The target is a protein of the glyoxalase/bleomycin resistance protein/dioxygenase family from Allomeiothermus silvanus, a family that includes metal-dependent enzymes and drug-binding resistance proteins. The sequence shown may be one domain of it.

Target: MNKYLSRVSLYTPDLEPALEFYRSLGLEPRRELPARKGHRAVELGFSGSPGQASSEAACLILHDDPRRQFTDLEIEVEDVRELYKTLKLNPAILWLELPGEGADGWQATLRGPDGNVLHIHSS

Its site mixes strands and loops, and it is rich in charge. Acidic residues (D72, E74, E97, E101, D104) sit among basic ones (R7, R36, K37, R67, R68, R111), with F70, L96 and the ring of H119 offering places to pack. The binder is a nanobody, numbered sequentially along the chain shown.

Starting binder: DVQLQESGGGLVQAGGSLRLSCAASGSDEIFSYRGWWRQAPGKEREFVARISSDGRTMLADSVKGRFTISIDSAENTLALQMNRLKPEDTAVYYCFAIYRDAYWGQGTQVTVSS

Here is the predicted structure of the unmutated complex.
């Protein structure tokens, strides 16, 4: 299984100009997500490229909720449980959610040595 | 400081339903993920369900089709609707929320009698 960034969530104070900018980079709005407390979120992605499945393309979530100004990262890894076995030996990593088995695969959440939160999943 | 409080647990007969709720103090706090884990006596905690800030959900295979996770937008309260309960669902259910840290509730007992 290839490893890749699967989702990135970014804050913007002004959604319409930000959408214009990301569209100029080749990202296309795919859908508007349900609003929360009057704040919008839009999913963007690249058009499919030849020889690449659309499900493997990173998805950008752009939102205007000022209470969530930090970036959220989701990473597809080959095997969450094997990665956990390796990474649990590192005392600088804090496991916020241990590996859990969902119907569609495994997931976990960690805070890395630099304080950033990563959500990892595998099928 | 975020504090999570579960409610809605109790005793129910097999085949019945319960709805768990989880309220966060300082209700304006925003989380990347919220969800539920459970722990039966003598067992490790196991994942039940989660919902991301953009509405994506994941459920454990053992509860898919029976449980539904949701957020009440009016009250910003996490809920777990549990239908067709089985004795194997008996456990303490813990809600969690994650942003830069993980926050856990104190747990609520669910007991499913046969």
């Amino acid at each position: 299984m290839n490893k890749y960034l699967s989702r990135v969530s970014l804050y913007t104070p002004d959604l319409e100009p930000a959408l214009e900018f990301y569209r100029s980079l080749g990202l296309e709005p795919r859908r508007e997500l349900p609003a929360r407390k009057g704040h919008r979120a839009v999913e963007l992605g690249f058009s499919g490229s030849p020889g690449q499945a659309s499900s493997e393309a990173a998805c950008l979530i752009l939102h205007d909720d000022p209470r969530r100004q930090f970036t959220d990262l989701e990473i597809e890894v080959e095997d969450v449980r094997e990665l956990y076995k390796t990474l649990k030996l590192n005392p600088a990593i804090l496991w916020l959610e241990l590996p859990g088995e969902g119907a569609d695969g495994w997931q976990a959440t960690l805070r890395g040595p630099d304080g950033n939160v990563l959500h990892i999943h595998s099928s | 400081d975020v504090q999570l409080q579960e409610s809605g647990g109790g005793l129910v007969q097999a085949g019945g339903s319960l709805r768990l709720s989880c309220a966060a103090s300082g209700s304006d706090e925003i989380f990347s993920y919220r969800g539920w884990w459970r722990q039966a006596p003598g067992k490790e905690r196991e994942f039940v369900a989660r919902i991301s800030s953009d509405g994506r959900t994941m459920l454990a295979d053992s509860v898919k089709g029976r449980f539904t996770i949701s957020i009440d937008s009016a009250e910003n309260t996490l809920a777990l609707q549990m239908n067709r309960l089985k004795p194997e669902d008996t456990a303490v259910y813990y809600c969690f929320a994650i942003y830069r840290d993980a926050y856990w509730g104190q747990g609520t007992q669910v007991t499913v009698s046969s």

Everything said here about structure and binding is computed, not measured in a laboratory. Each variant is compared with the best design so far, and a swap is carried forward only if it beats that design.

Q: R56, in the binder's CDR2, forms a salt bridge with target E74 while lying against target R7, a like charge. Is predicted binding higher or lower after R56→G?

A: Lower, so R56 stays. Glycine has no side chain to reach E74, and the model no longer settles on a trustworthy pose. The lost salt bridge probably costs more than the relief from R7 gains.

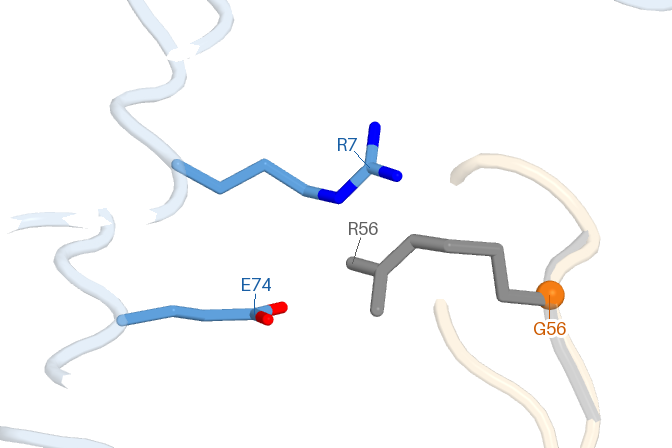
Close-up of R56→G laid onto the earlier design's pose, with the old side chain gray, the new one orange and target residues R7 and E74 blue. Throughout, dashed lines are the polar contacts of just the one model drawn; the text follows the consensus of the predictions, so the two can differ.

Q: S32 in CDR1 hydrogen-bonds to target D72. Quick question: does S32→N make the binder bind better, by prediction?

A: Yes, predicted binding goes up, and N32 is carried forward. The hydrogen bond to D72 remains, and N32 now also packs against that residue. The likely reason is size: asparagine is still polar but larger. Elsewhere, F47 gains contact with target E101 and R50 with target H119.

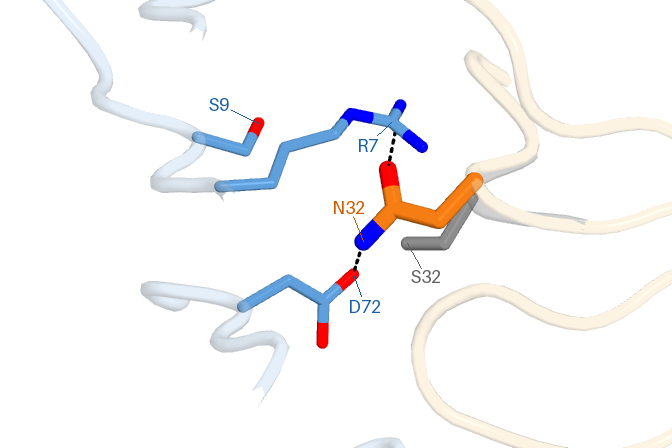
Close-up of S32→N, the old binder laid onto the new pose, with target residues R7, S9 and D72.

Q: E29, also in CDR1, has no steady contact with the target. After E29→S, does predicted binding go down?

A: Yes, it goes down, and by a lot, so E29 stays. The swap removes a negative charge, and the model loses confidence in how the binder sits. With no contact at E29 to lose, the interface doesn't explain the size of the drop.

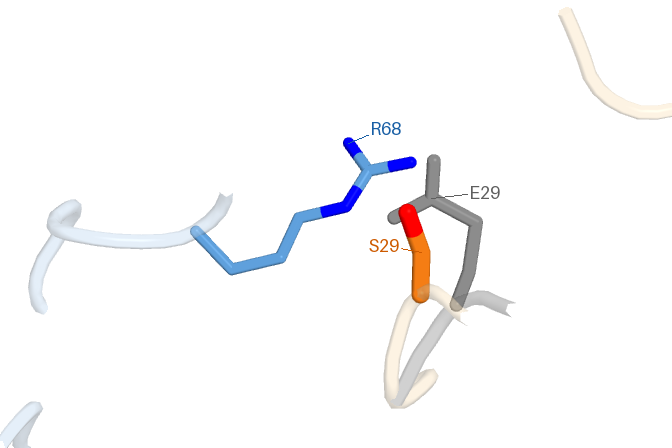
Close-up of E29→S laid onto the earlier design's pose, with target residue R68.

Q: F31 is another CDR1 residue without a steady target contact. Up, down or flat: predicted binding after F31→Y?

A: Down, by a large margin, and F31 is kept. Tyrosine keeps the aromatic ring and adds a hydroxyl, yet no dependable pose comes out. The contacts give no reason.

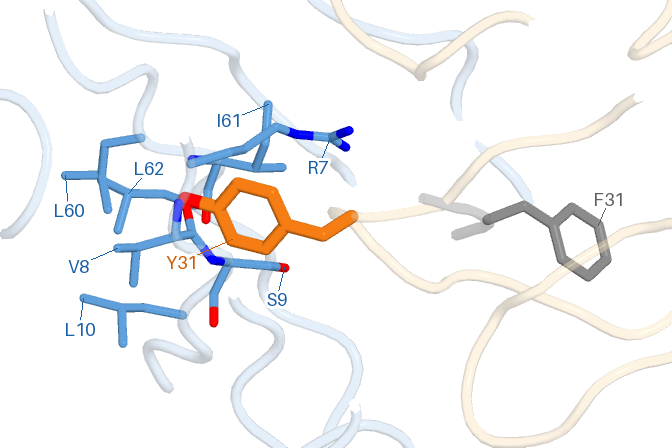
Close-up of F31→Y laid onto the earlier design's pose, with target residues R7, V8, S9, L10, L60, I61 and L62.

Q: I30 in CDR1 is a greasy side chain resting against target H63. Is predicted binding higher or lower after I30→G?

A: Higher, and G30 joins the best design so far. G30 itself makes only faint contact with target R67 and R68. The gains appear nearby: S53 hydrogen-bonds to R68, and the Y99 side chain to the backbone of Q69. Perhaps removing a bulky hydrophobic group beside these polar, charged residues lets the neighbors settle better.

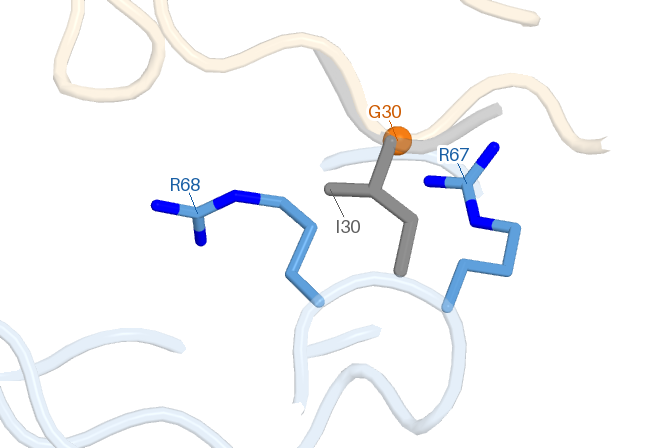
Close-up of I30→G, the old binder laid onto the new pose, with target residues R67 and R68.

Q: N32 now hydrogen-bonds to both R68 and D72 of the target and packs on D72. Quick question: does going back, N32→S, improve predicted binding?

A: No, it binds much worse by prediction, and N32 stays. The shorter serine leaves the model without a reliable pose. This agrees with the earlier gain from S32→N: the longer polar side chain seems to suit this spot.

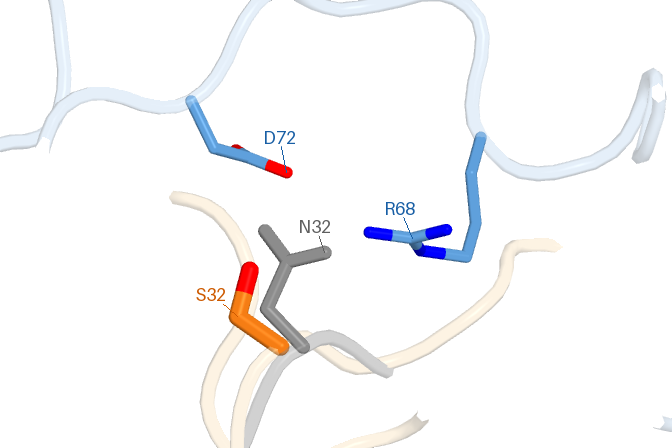
Close-up of N32→S laid onto the earlier design's pose, with target residues R68 and D72.

Q: G55 in CDR2 only brushes target R36. Does predicted binding go down after G55→S?

A: No, it stays about level, so the swap is not carried forward. S55 makes an equally faint contact, now with target P34. A small side chain that finds no firm partner would be expected to change little.

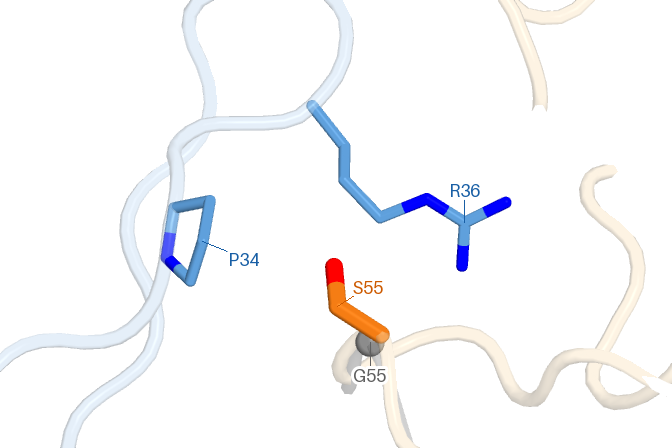
Close-up of G55→S, with target residues P34 and R36.

Q: L59 in CDR2 holds target A103 through a hydrogen bond between the two backbones. Up, down or flat: predicted binding after L59→H?

A: Flat, and L59 remains. The backbone-to-backbone bond is unchanged, and neither side chain has a recorded contact of its own. That probably explains why exchanging a greasy side chain for a polar ring matters so little.

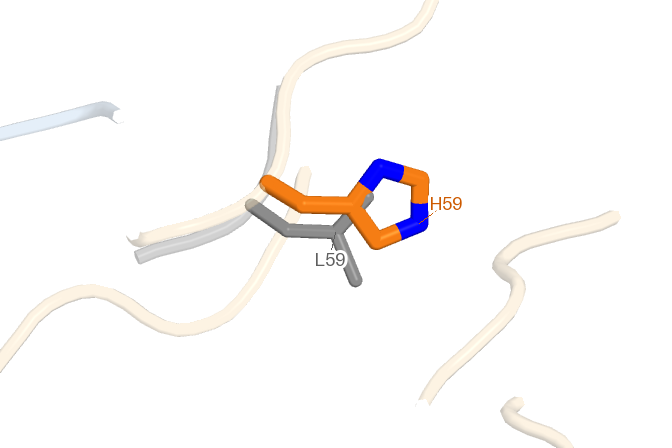
Close-up of L59→H, where no target residue is close enough to be drawn.

Q: S53 in CDR2 makes two hydrogen bonds, one from its backbone to target R36 and one from its side chain to target R68. Is predicted binding higher or lower after S53→K?

A: Much lower, so S53 stays. The model finds no pose it can stand behind. Lysine brings a positive charge to a spot beside two arginines, and repulsion is the likely problem.

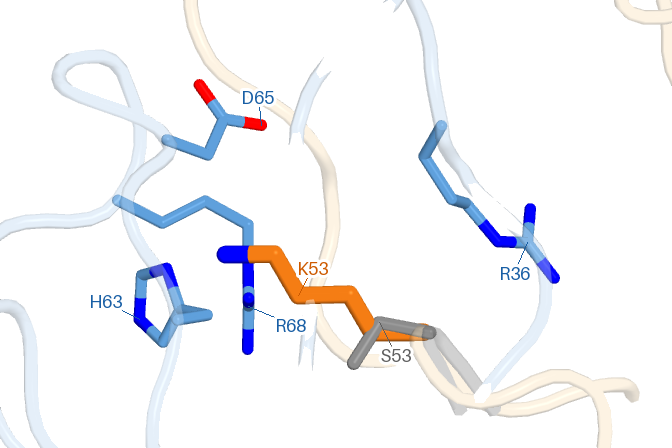
Close-up of S53→K laid onto the earlier design's pose, with target residues R36, H63, D65 and R68.

Q: D101 in CDR3 forms a salt bridge with target R111. Quick question: is D101→G a predicted improvement?

A: No, predicted binding is far worse, and D101 is kept. Glycine cannot replace the negative charge that pairs with R111, and the pose becomes uncertain. Losing that pairing is the plausible cause.

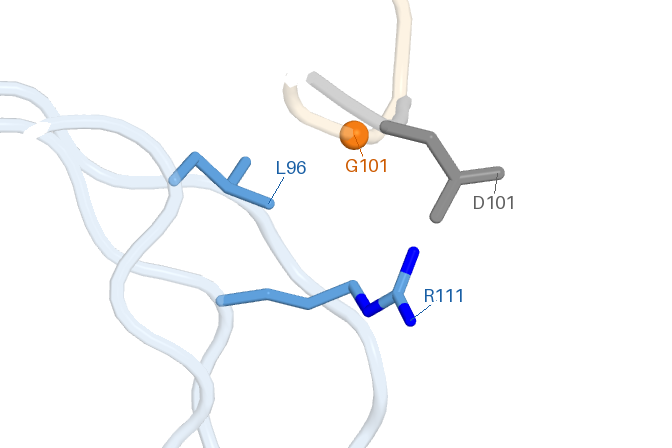
Close-up of D101→G laid onto the earlier design's pose, with target residues L96 and R111.

Q: Next door, R100 packs against target F70 and hydrogen-bonds through its backbone to R111. After R100→D, does predicted binding go down?

A: Yes, steeply, and R100 stays. The backbone bond to R111 survives, but the packing on F70 disappears. Aspartate is shorter and probably cannot cover the ring as arginine does.

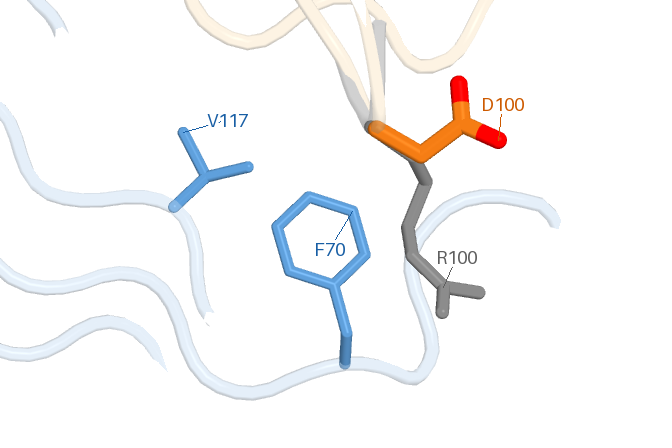
Close-up of R100→D, with target residues F70 and V117.

Q: Back at R56, which still pairs with target E74 and lies near R7. Up, down or flat: predicted binding after R56→K?

A: Down, by a large margin, so R56 holds its place. Lysine keeps the positive charge, yet the predicted pose falls apart. Charge alone therefore seems not to be enough here, though the contacts don't show why lysine fails so badly.

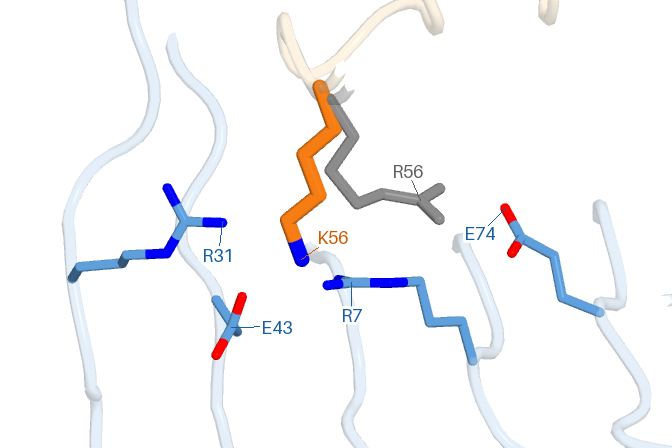
Close-up of R56→K laid onto the earlier design's pose, with target residues R7, R31, E43 and E74.

Q: R50 in CDR2 packs on target H119, in a neighborhood that includes target E97. Is predicted binding higher or lower after R50→E?

A: Much lower, and R50 is retained. No dependable pose remains. The swap reverses the charge, and a negative side chain near acidic E97 is likely to be repelled.

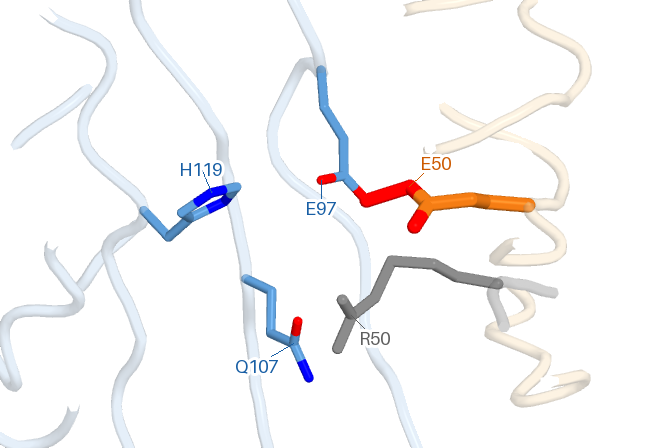
Close-up of R50→E, with target residues E97, Q107 and H119.

Q: Y99 in CDR3 packs on target R68 and F70, and its side chain hydrogen-bonds to the backbone of Q69 and F70. Quick question: does Y99→A help, by prediction?

A: No, predicted binding is far worse, so Y99 stays. Alanine has neither the aromatic ring nor the hydroxyl, so both kinds of contact are out of reach. Their joint loss is a reasonable explanation for the unreliable pose.

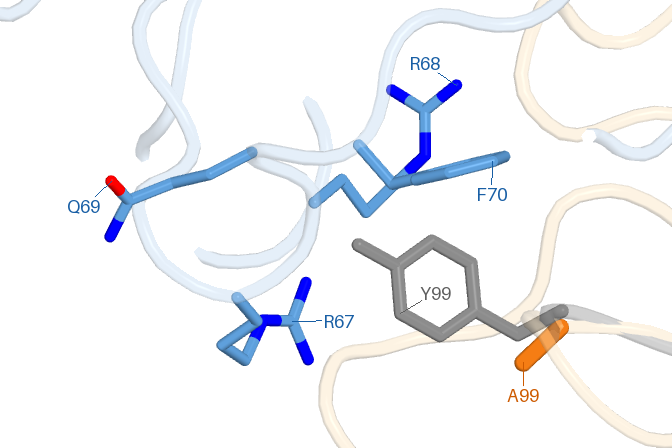
Close-up of Y99→A laid onto the earlier design's pose, with target residues R67, R68, Q69 and F70.

Q: N32, bonded to target R68 and D72, now meets a much larger replacement. After N32→Y, does predicted binding go down?

A: Yes, sharply, and N32 remains. The model offers no convincing pose. Serine is smaller than asparagine and tyrosine is far bulkier, and both lose here, so the spot appears to favor a mid-sized polar side chain.

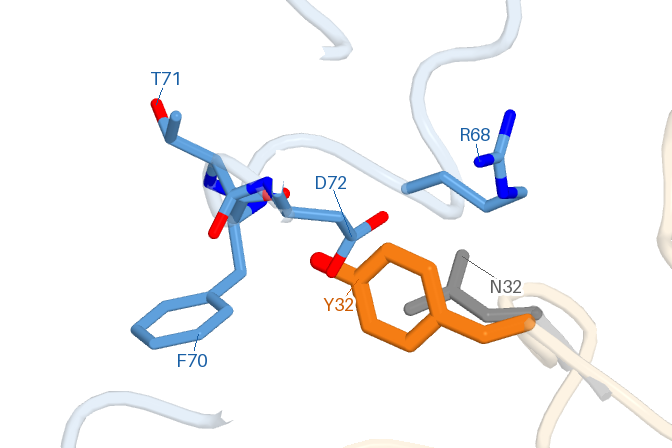
Close-up of N32→Y laid onto the earlier design's pose, with target residues R68, F70, T71 and D72.

Q: Y33 in CDR1 hydrogen-bonds to target E74 and packs on H119. Up, down or flat: predicted binding after Y33→R?

A: Up, by a large margin, and R33 is carried forward. It forms salt bridges with both D72 and E74, and it packs on and hydrogen-bonds to H119. A positive charge beside two acids is the likely advantage. Elsewhere, R50 gains a salt bridge with E97, and M58 touches D104.

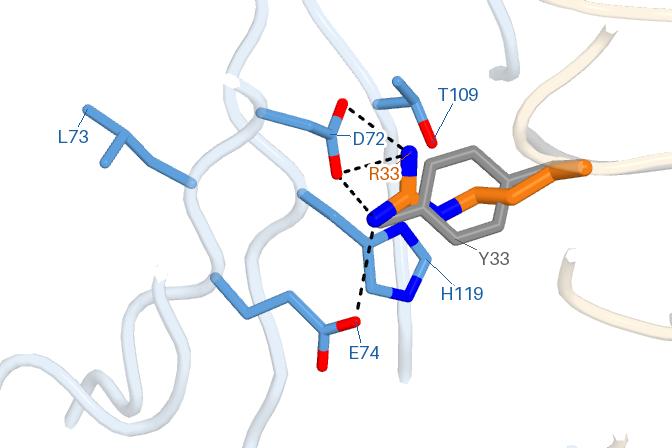
Close-up of Y33→R, with target residues D72, L73, E74, T109 and H119.

Q: D54 in CDR2 has a salt bridge with target R7 but sits near E74, a like charge. Is predicted binding higher or lower after D54→E?

A: Neither; it is essentially the same, so D54 stays. The longer E54 trades R7 for a salt bridge with target R68 and packs on L33 and I61. Meanwhile D28 gains a backbone hydrogen bond to R67, and R33 loses its bond to H119. One salt bridge replacing another may be why little changes overall.

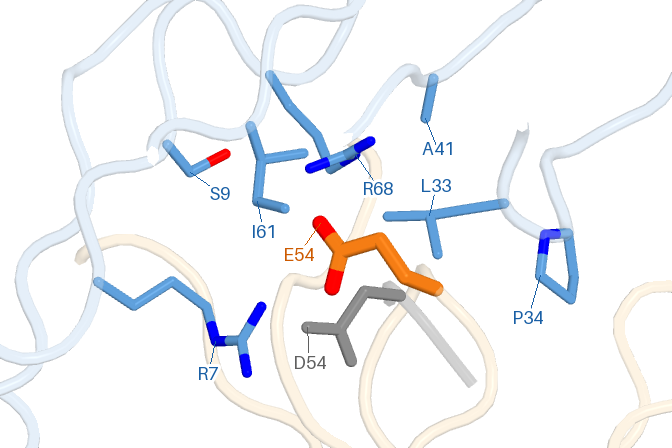
Close-up of D54→E, with target residues R7, S9, L33, P34, A41, I61 and R68.

Q: R100 now also hydrogen-bonds through its side chain to the backbone of target G115. Quick question: with R33 in place, does R100→D improve predicted binding?

A: No, it binds worse by prediction, and R100 is kept. D100 still touches F70 and keeps the backbone bond to R111, but the bond to G115 is gone. So are D101's salt bridge with R111, N32's bond to D72 and R33's to H119, while D28 gains contact with R67. The shorter, oppositely charged side chain probably cannot do arginine's job.

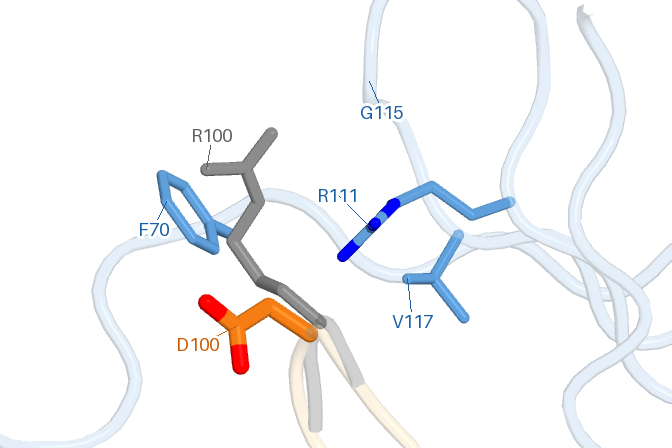
Close-up of R100→D, with target residues F70, R111, G115 and V117.

Q: D28 in CDR1 now only grazes target K37 and R67. After D28→G, does predicted binding go down?

A: No, it stays level, and D28 remains. G28 still grazes R67, and S52 picks up a backbone hydrogen bond to R36. Since D28 holds no firm contact in this design, losing its charge would be expected to cost little.

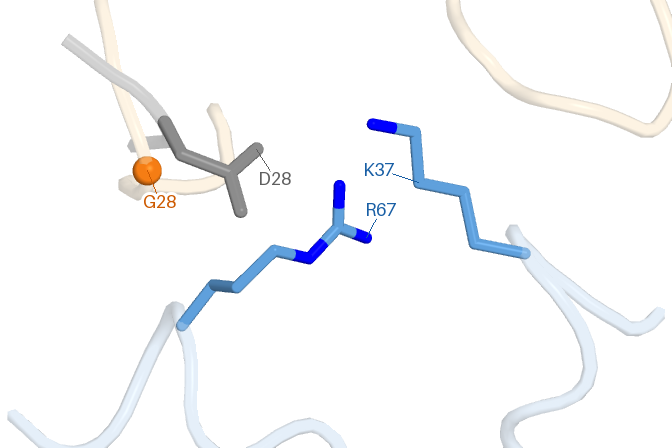
Close-up of D28→G, with target residues K37 and R67.

The overall best is therefore the design carrying I30→G, S32→N and Y33→R, predicted to bind far better than the start.

Final binder: DVQLQESGGGLVQAGGSLRLSCAASGSDEGFNRRGWWRQAPGKEREFVARISSDGRTMLADSVKGRFTISIDSAENTLALQMNRLKPEDTAVYYCFAIYRDAYWGQGTQVTVSS

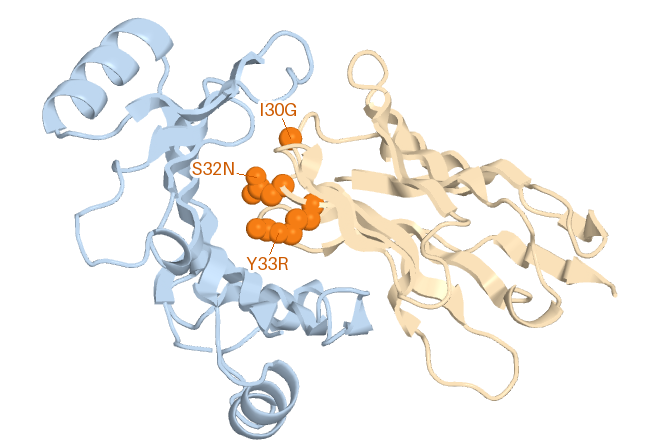
The whole final complex, with the target pale blue, the binder pale orange and the side chains that differ from the start as orange spheres.

Q: So what does this target want from a binder?

A: The predictions favor charge placed opposite charge. Near target D72, E74 and E97 they want arginine: R33 far outdoes tyrosine, R50 does not tolerate glutamate, and R56 loses to both glycine and lysine. Facing R111, they want the acid D101. At position 54 either acid serves, since aspartate and glutamate come out level.

Between R68 and D72, asparagine at position 32 beats both serine and tyrosine. Near R36 and R68, small, polar S53 is preferred to lysine. Around F70, Y99 and R100 both look important: alanine fails at the first, and aspartate fails twice at the second, less severely once R33 is present.

Position 30 does better with glycine than isoleucine, though only that one replacement is tried. Positions 28, 55 and 59 tolerate the single swaps made there, so they offer room for change but little sign of gain. E29 and F31 are best left alone, even though the contacts don't say why. Above all, avoid positive charge beside the target's arginines, negative charge beside its acids, and the loss of side chains that hold a salt bridge or cover F70.